# A nanobody against a plant J domain-containing protein

The target was a J domain-containing protein from Pentapetalae, possibly a single domain of it.

Target: MAEAESEALRLKAMAESKFKGSNNNAKSALKYAKRAHRLCPHLTGVSETVAALSVLAAPDWYRALGVEPFASSSVIRRQYKKLALLLHPDKNPHVASEEAFKLLDEALD

Starting nanobody (numbered sequentially, like the target): QVQLQESGGGLVQPGGSLRLSCAASGTTFGLYVMGWYRQAPGKERELVASIFIGDDTDYAESVEGRFTISRDNVKNTLYLQMNSLKPEDTAMYYCRDEFSGSWGQGTQVTVSS

Backbone model:
Amino acid sequence: MAEAESEALRLKAMAESKFKGSNNNAKSALKYAKRAHRLCPHLTGVSETVAALSVLAAPDWYRALGVEPFASSSVIRRQYKKLALLLHPDKNPHVASEEAFKLLDEALD
Amino acid sequence: QVQLQESGGGLVQPGGSLRLSCAASGTTFGLYVMGWYRQAPGKERELVASIFIGDDTDYAESVEGRFTISRDNVKNTLYLQMNSLKPEDTAMYYCRDEFSGSWGQGTQVTVSS
């Protein structure tokens, strides 16, 4: 129990360190964050960390937003607002959240 | 608040298959990171599958290759396809929205000859 939480915290910190070292390492950082989530899914900040890194690592805008291709603009805007609230620095203080927020905002255009 | 409702559980023979569903209603903010958990009698609830933004997935070693997590973002429904079921898979299965921490009520899966 305490060992799993301690290991999950270490993995979360490694994900943050990996991301700070290079913005191109979002996929690598995500691997550490997902492992932390597997060990301790209720660890403070772990789901928020995974979410931010998942946006940066997503293969396309449709998958990042969770919408079908050719979804209406109203559906796209609704999903954007949900995800923007999730990624807002006040709610998600992860270092990647600001970058994910910028990329998501570009998807509306 | 999001409300989650699981369904699709039942009694099945070893080697059989079941597909669980988790319908989400109410406020659906935060449904981008979701998971399936299970709790066998006398054991702690354990995470068996996760789905993340971009539909990336992760599985517990004990179910990898046999279970598949997926979702329909239009219907706000989470799925767990369970194949090659074993008696060890017998448990109450719960879906969870990882952001809100909300749980469903659970659906029982029993694998018995």

All structures and binding outcomes here came from computer predictions, and none was measured.

## The binding loops and the target's helices

The first mutant combined T28->S, Y32->H and G54->T. In the binder's CDR1, T28 grazed target K82 and Y32 rested on target L86, while G54 in CDR2 made a backbone-to-backbone hydrogen bond with target R63. The modelled interaction got weaker. No reliable pose emerged, though threonine may have fitted poorly where glycine had let the backbones meet.

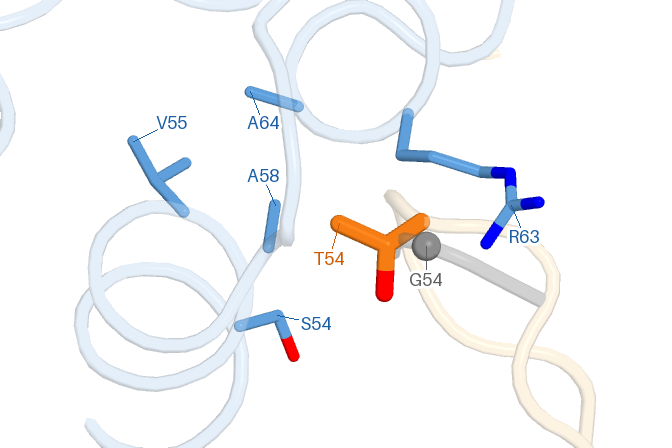
Binder swap G54->T near target S54, R63 and A64, with the old side chain gray, the new one orange and target residues blue. Throughout, dashed lines are the polar contacts of just the one model drawn; only those that persist from model to model count as bonds in the text.

The starting design next received D56->S, D58->E and F99->W. The CDR2 aspartates formed salt bridges, D56 with target K34 and D58 with target R38, and F99 in CDR3 lay against target S47, E48, A51 and L86. Predicted affinity fell, and the binder's placement was uncertain. Serine could not keep a salt bridge, but either larger side chain might also have interfered.

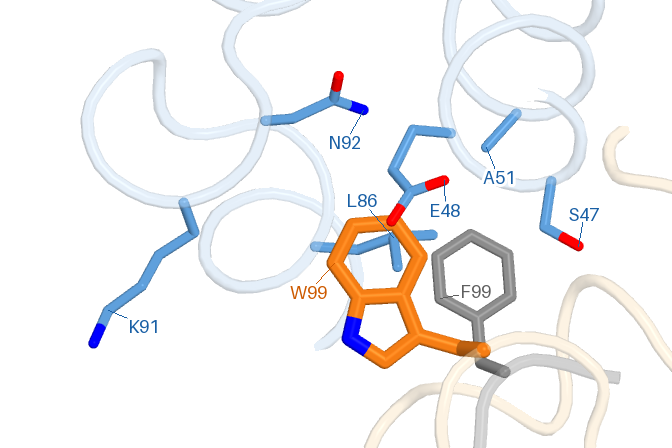
Binder swap F99->W beside target S47, E48, A51 and L86.

S50->I, I53->L and E98->M came next. Binder S50 brushed target H37, E98 packed against that histidine, and I53 sat among target A51, S54, V55 and A64. This mutant was expected to be a much weaker binder. Without a dependable pose, lost polarity near the histidine and altered branching at position 53 were only possible explanations.

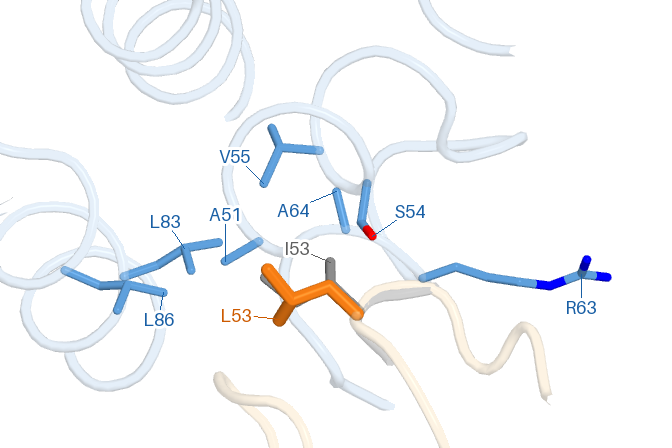
Binder swap I53->L, laid onto the earlier design's pose, near target A51, S54, V55 and A64.

Another mutant carried Y32->L, F52->K and T57->S. Binder Y32 touched target L86, F52 covered target K34, H37 and V50, and T57 skimmed K34. The swaps were predicted to diminish binding sharply. The complex could not be modelled with confidence, but two aromatic rings were gone, and the new lysine might have repelled target K34.

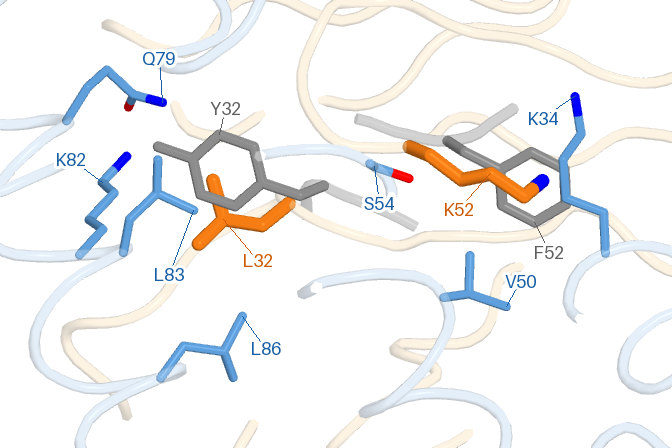
Binder swaps F52->K and Y32->L with target K34, V50, L83 and L86.

## Around target K34, H37 and R63

F52->Y was paired with R96->P and E98->Q in CDR3. Binder F52 had lain on target K34, H37 and V50, R96 had lightly touched target P41 and H42, and E98 had leaned on H37. Predicted affinity dropped. Q98 hydrogen-bonded to target H37 and P96 packed on H42, but Y52 no longer packed on H37. Binder L47 also left target P41, and F99 left A51, so the lost packing may have outweighed the gains.

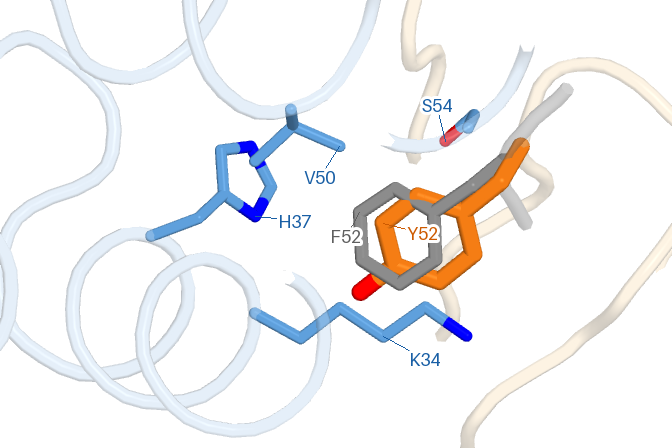
Binder swap F52->Y beside target K34, H37 and V50.

F52->Y appeared again with T28->K and I53->H. Binder T28 had been at the fringe of target K82, while F52 and I53 covered the target surface that included V50, A51 and V55. The modelled interaction got much weaker, leaving no trustworthy pose. Histidine was plausibly too polar for that surface, and the added lysine may have been unwelcome near target K82.

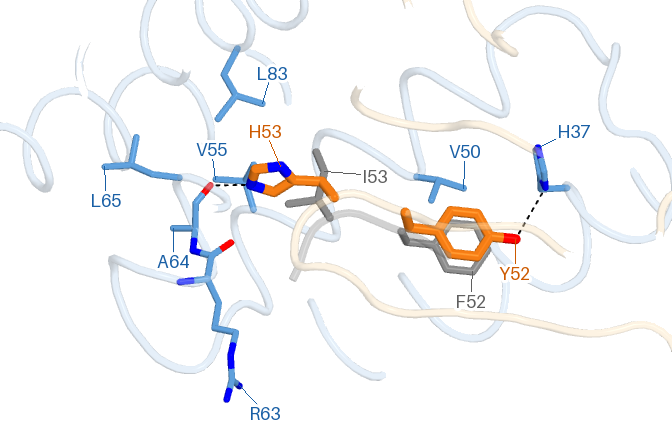
Binder swaps I53->H and F52->Y near target H37, V50, V55 and A64.

G54->Q and T57->Y enlarged two CDR2 residues, the glycine bonded to the backbone of target R63 and the threonine just reaching target K34. Predicted affinity fell steeply. The binding geometry was unresolved, although crowding of the loop was a reasonable guess.

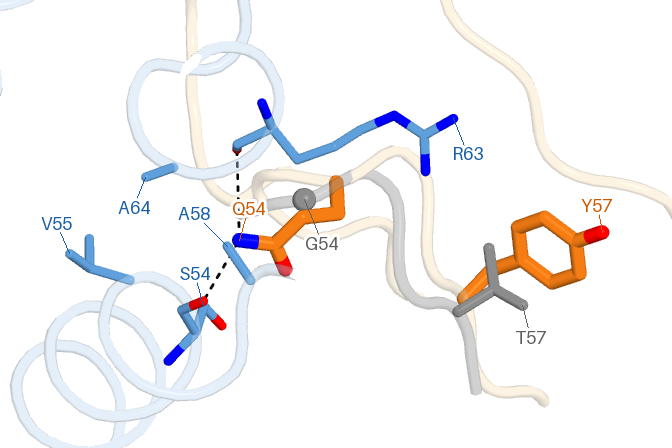
Binder swaps G54->Q and T57->Y, with target S54, A58, R63 and A64 drawn.

Y32->V, I53->M and D58->N altered the binder's contacts with target L86, the patch around target V55, and target R38, respectively. A far weaker binder was expected, and no convincing pose was found. Losing a ring, lengthening a buried side chain or neutralizing a salt bridge could each have contributed.

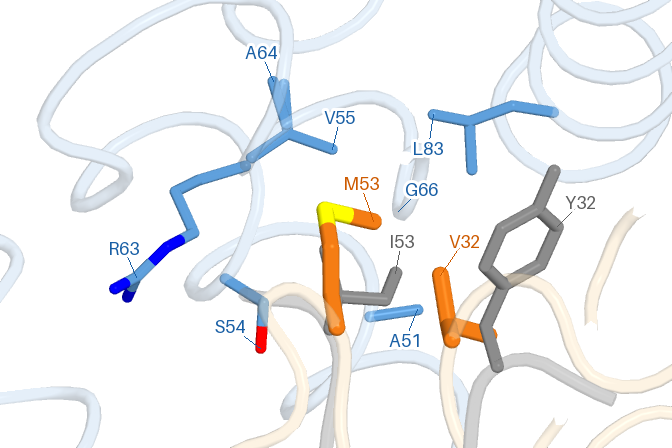
Binder swaps I53->M and Y32->V near target A51, V55, A64 and L83.

S50->Q, T57->Q and E98->Q placed glutamines where binder S50 had grazed target H37, T57 had grazed target K34 and E98 had packed on H37. Together they were predicted to diminish binding greatly. With the pose uncertain, contacts offered no explanation, though positions 50 and 57 may have lacked room.

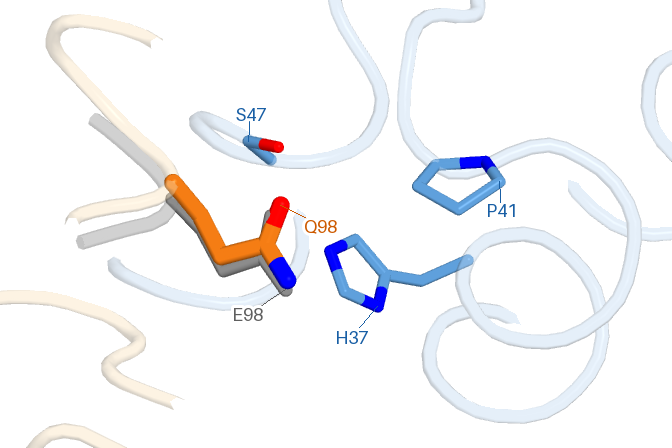
Binder swap E98->Q beside target H37, P41 and S47.

## The patch around target L86

Still on the starting design, Y32->F removed a hydroxyl from the ring touching target L86, and I53->V shortened the side chain against target A51, S54, V55 and A64. Predicted affinity rose greatly, making this the best design so far. Binder F32 now packed on target L65, K82, L83 and L86, and F29 reached L85 and L86. V53 gave up target A51, which binder V33 picked up, while F99 lost S47 and A51. The trimmed side chains may have let CDR1 settle onto the leucines, but neither swap was tested alone.

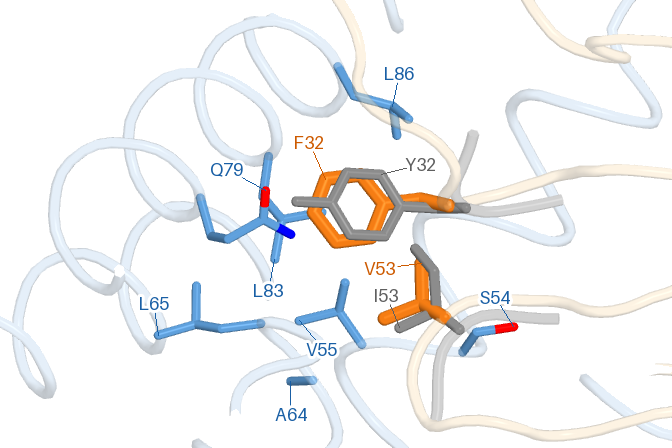
Binder swaps I53->V and Y32->F among target V55, A64, L65, L83 and L86.

With both swaps carried forward, F29->I and E98->D changed the binder ring lying on target L85 and L86 and the glutamate against target H37. The modelled interaction was essentially unchanged, and the mutant was not kept. I29 left the leucines, but D98 hydrogen-bonded to target H37 and S47, and F99 regained S47 and A51. The gains perhaps balanced the losses.

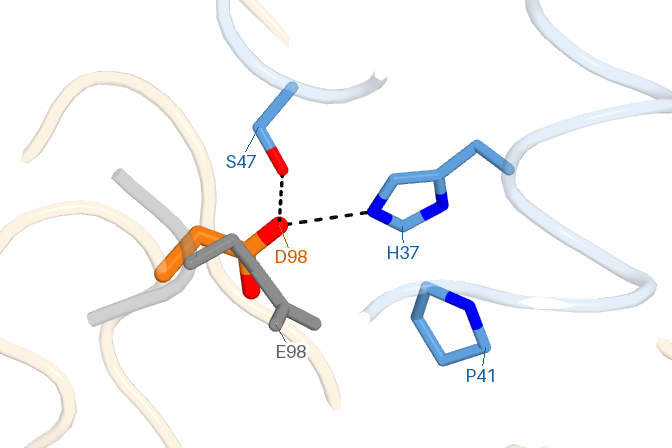
Binder swap E98->D beside target H37, P41 and S47.

F32->W and D58->F enlarged the binder ring in the leucine patch and replaced the salt-bridge partner of target R38. Predicted affinity fell far below that of the best design so far. W32 kept the same packing partners, whereas F58 merely packed on R38. In the binder's framework, L47 lost target P41 and N73 lost its hydrogen bond to G66. The missing charge was a likely cost, though tryptophan may also have shifted the binder.

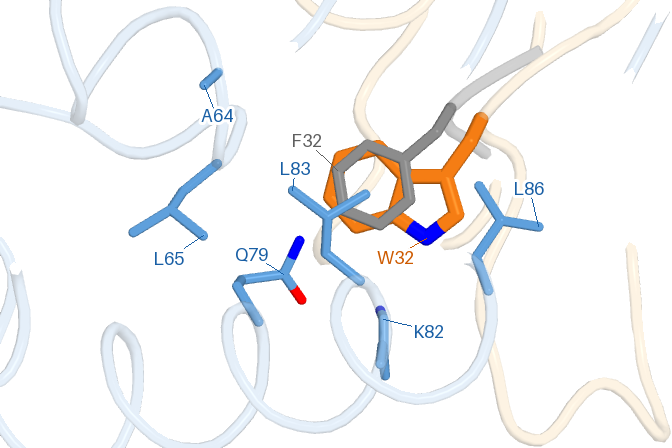
Binder swap F32->W among target L65, K82, L83 and L86.

## Target R38 and the CDR1 flank

D58->N and Y59->R changed the binder aspartate paired with target R38 and the tyrosine grazing it. This mutant was expected to be a much weaker binder. N58 packed on target K34 and hydrogen-bonded to its backbone, while R59 stayed at the edge of R38. Removing a negative charge and adding a positive one probably suited this basic surface poorly.

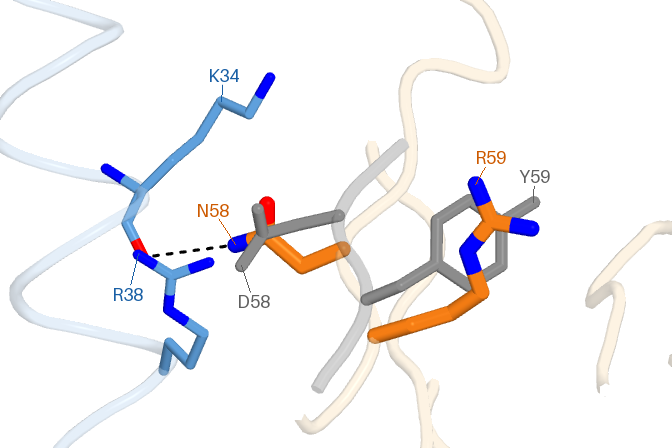
Binder swaps D58->N and Y59->R near target K34 and R38.

F32->Y restored the hydroxyl on the binder ring in the leucine patch, and V33->L lengthened the residue on target A51. Predicted affinity held about level, so neither swap was retained. Y32 kept the ring's packing and hydrogen-bonded to target Q79 and the L65 backbone, and L33 reached S47, but binder N73 lost its bond to target G66. Tyrosine thus seemed acceptable here, suggesting that the earlier gain involved more than removing a hydroxyl.

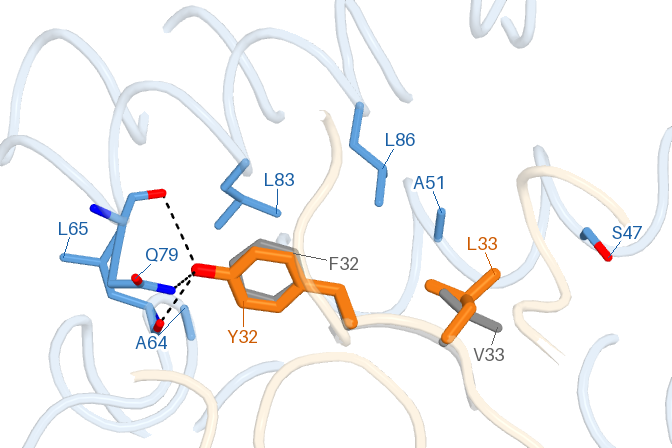
Binder swaps F32->Y and V33->L with target S47, A51, L65 and Q79.

T27->N, T28->E and Y59->W changed peripheral binder residues. Both threonines had brushed target K82, T28 also L85, and Y59 had brushed target R38. The trio was predicted to boost binding and became the best design so far. E28 packed on target L85, while N27 and W59 remained marginal. Elsewhere, binder Y37 reached target H42, F99 reached K91, and V53 formed a backbone hydrogen bond to S54. A subtle reseating may have helped, but no single swap could be credited.

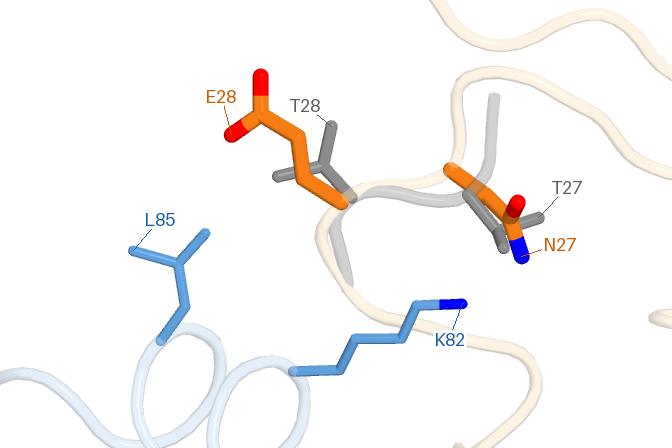
Binder swaps T28->E and T27->N beside target K82 and L85.

## The hydrophobic center and CDR2

On this new background, F32->P and G54->N replaced the binder ring on target L65, K82, L83 and L86 and the glycine, by now only close to target A58, R63 and A64. The modelled interaction got far weaker. P32 retained only L83 and L86, N54 packed on target S54, and binder E28 slipped off L85. Proline probably underfilled the patch, and asparagine may have displaced CDR2.

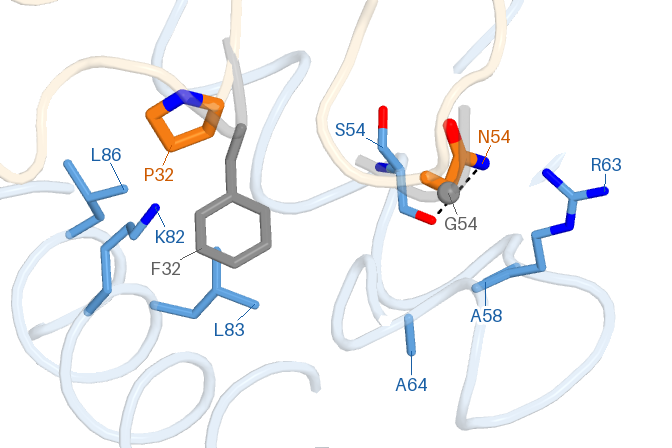
Binder swaps F32->P and G54->N with target S54, R63, L83 and L86.

V53->Y and F99->L changed the binder valine against target S54, V55 and A64 and the ring on target E48, L86, K91 and N92. Predicted affinity fell heavily. Y53 reached target L83 and hydrogen-bonded to the backbone of A64, L65 and G66, but L99 touched only S47 and E48. Binder F32 lost target L65 and F29 lost L86, suggesting that tyrosine gained its contacts at CDR1's expense.

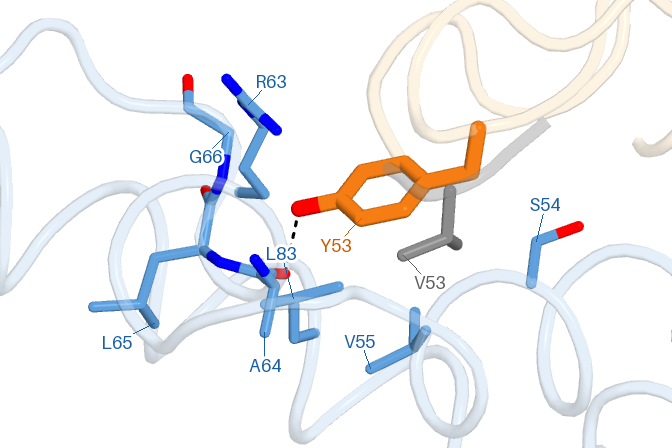
Binder swap V53->Y among target V55, A64, L65, G66 and L83.

F29->V and F32->T removed the binder rings that together covered target L65, K82, L83, L85, L86 and K91. The pair was predicted to diminish binding severely. Neither new residue held a lasting contact, although binder E28 formed a salt bridge with target K82. The short side chains apparently could not replace the hydrophobic packing.

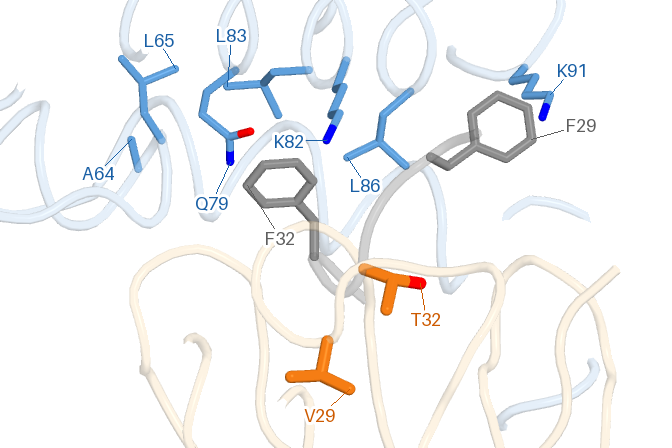
Binder swaps F32->T and F29->V near target L65, L83, L86 and K91.

S50->E and T57->F replaced the binder serine grazing target H37 and the threonine whose backbone now hydrogen-bonded to target K34. A much weaker binder was expected. The model settled on no reliable pose, so crowding at these small residues remained a conjecture.

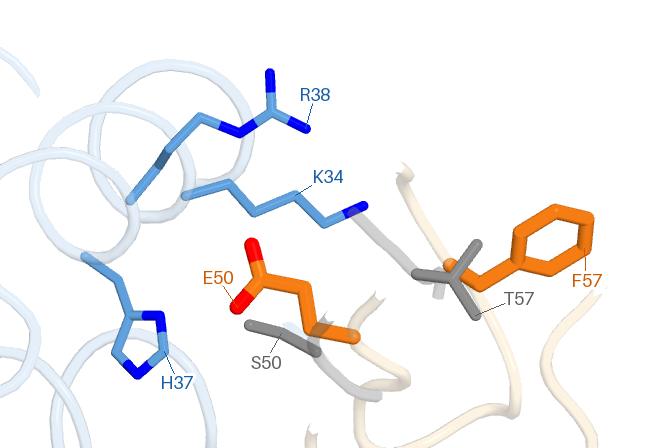
Binder swaps S50->E and T57->F near target K34, H37 and R38.

## The interface as a whole

The best design overall carried T27->N, T28->E, Y32->F, I53->V and Y59->W. It was expected to be a much stronger binder than the start, with moderate confidence in its modelled interface.

Final nanobody: QVQLQESGGGLVQPGGSLRLSCAASGNEFGLFVMGWYRQAPGKERELVASIFVGDDTDWAESVEGRFTISRDNVKNTLYLQMNSLKPEDTAMYYCRDEFSGSWGQGTQVTVSS

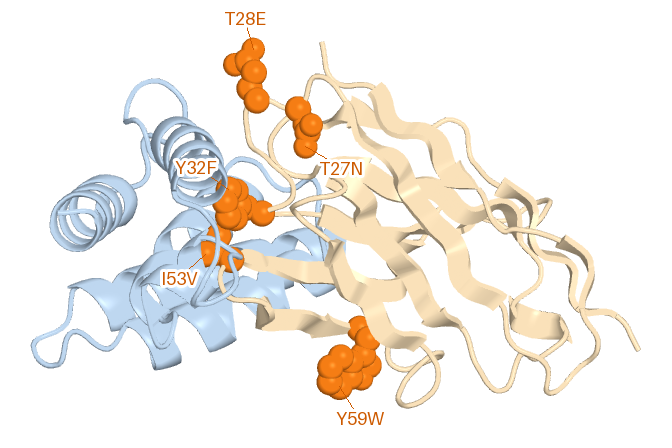
The final complex, with the target pale blue, the binder pale orange and side chains that differ from the start as orange spheres.

The predictions favored phenylalanine or tyrosine at binder position 32, against target L65, L83 and L86, and a compact valine at 53, against target V55 and A64. Binder F29 and F99 flanked the leucine patch, although I29 was tolerated alongside D98. On the target's basic side, the favored designs kept binder F52 over K34, H37 and V50, with D56 and D58 paired to K34 and R38. Binder Y37 and L47 rested on target P41, and an acidic residue at 98 sat by H37.

The predictions disfavored mutants with a small residue at binder position 32, a bulkier one at 53, a replacement for G54 or D58, or larger side chains at 50 and 57. Because every swap came with others, these preferences were inferred from combinations.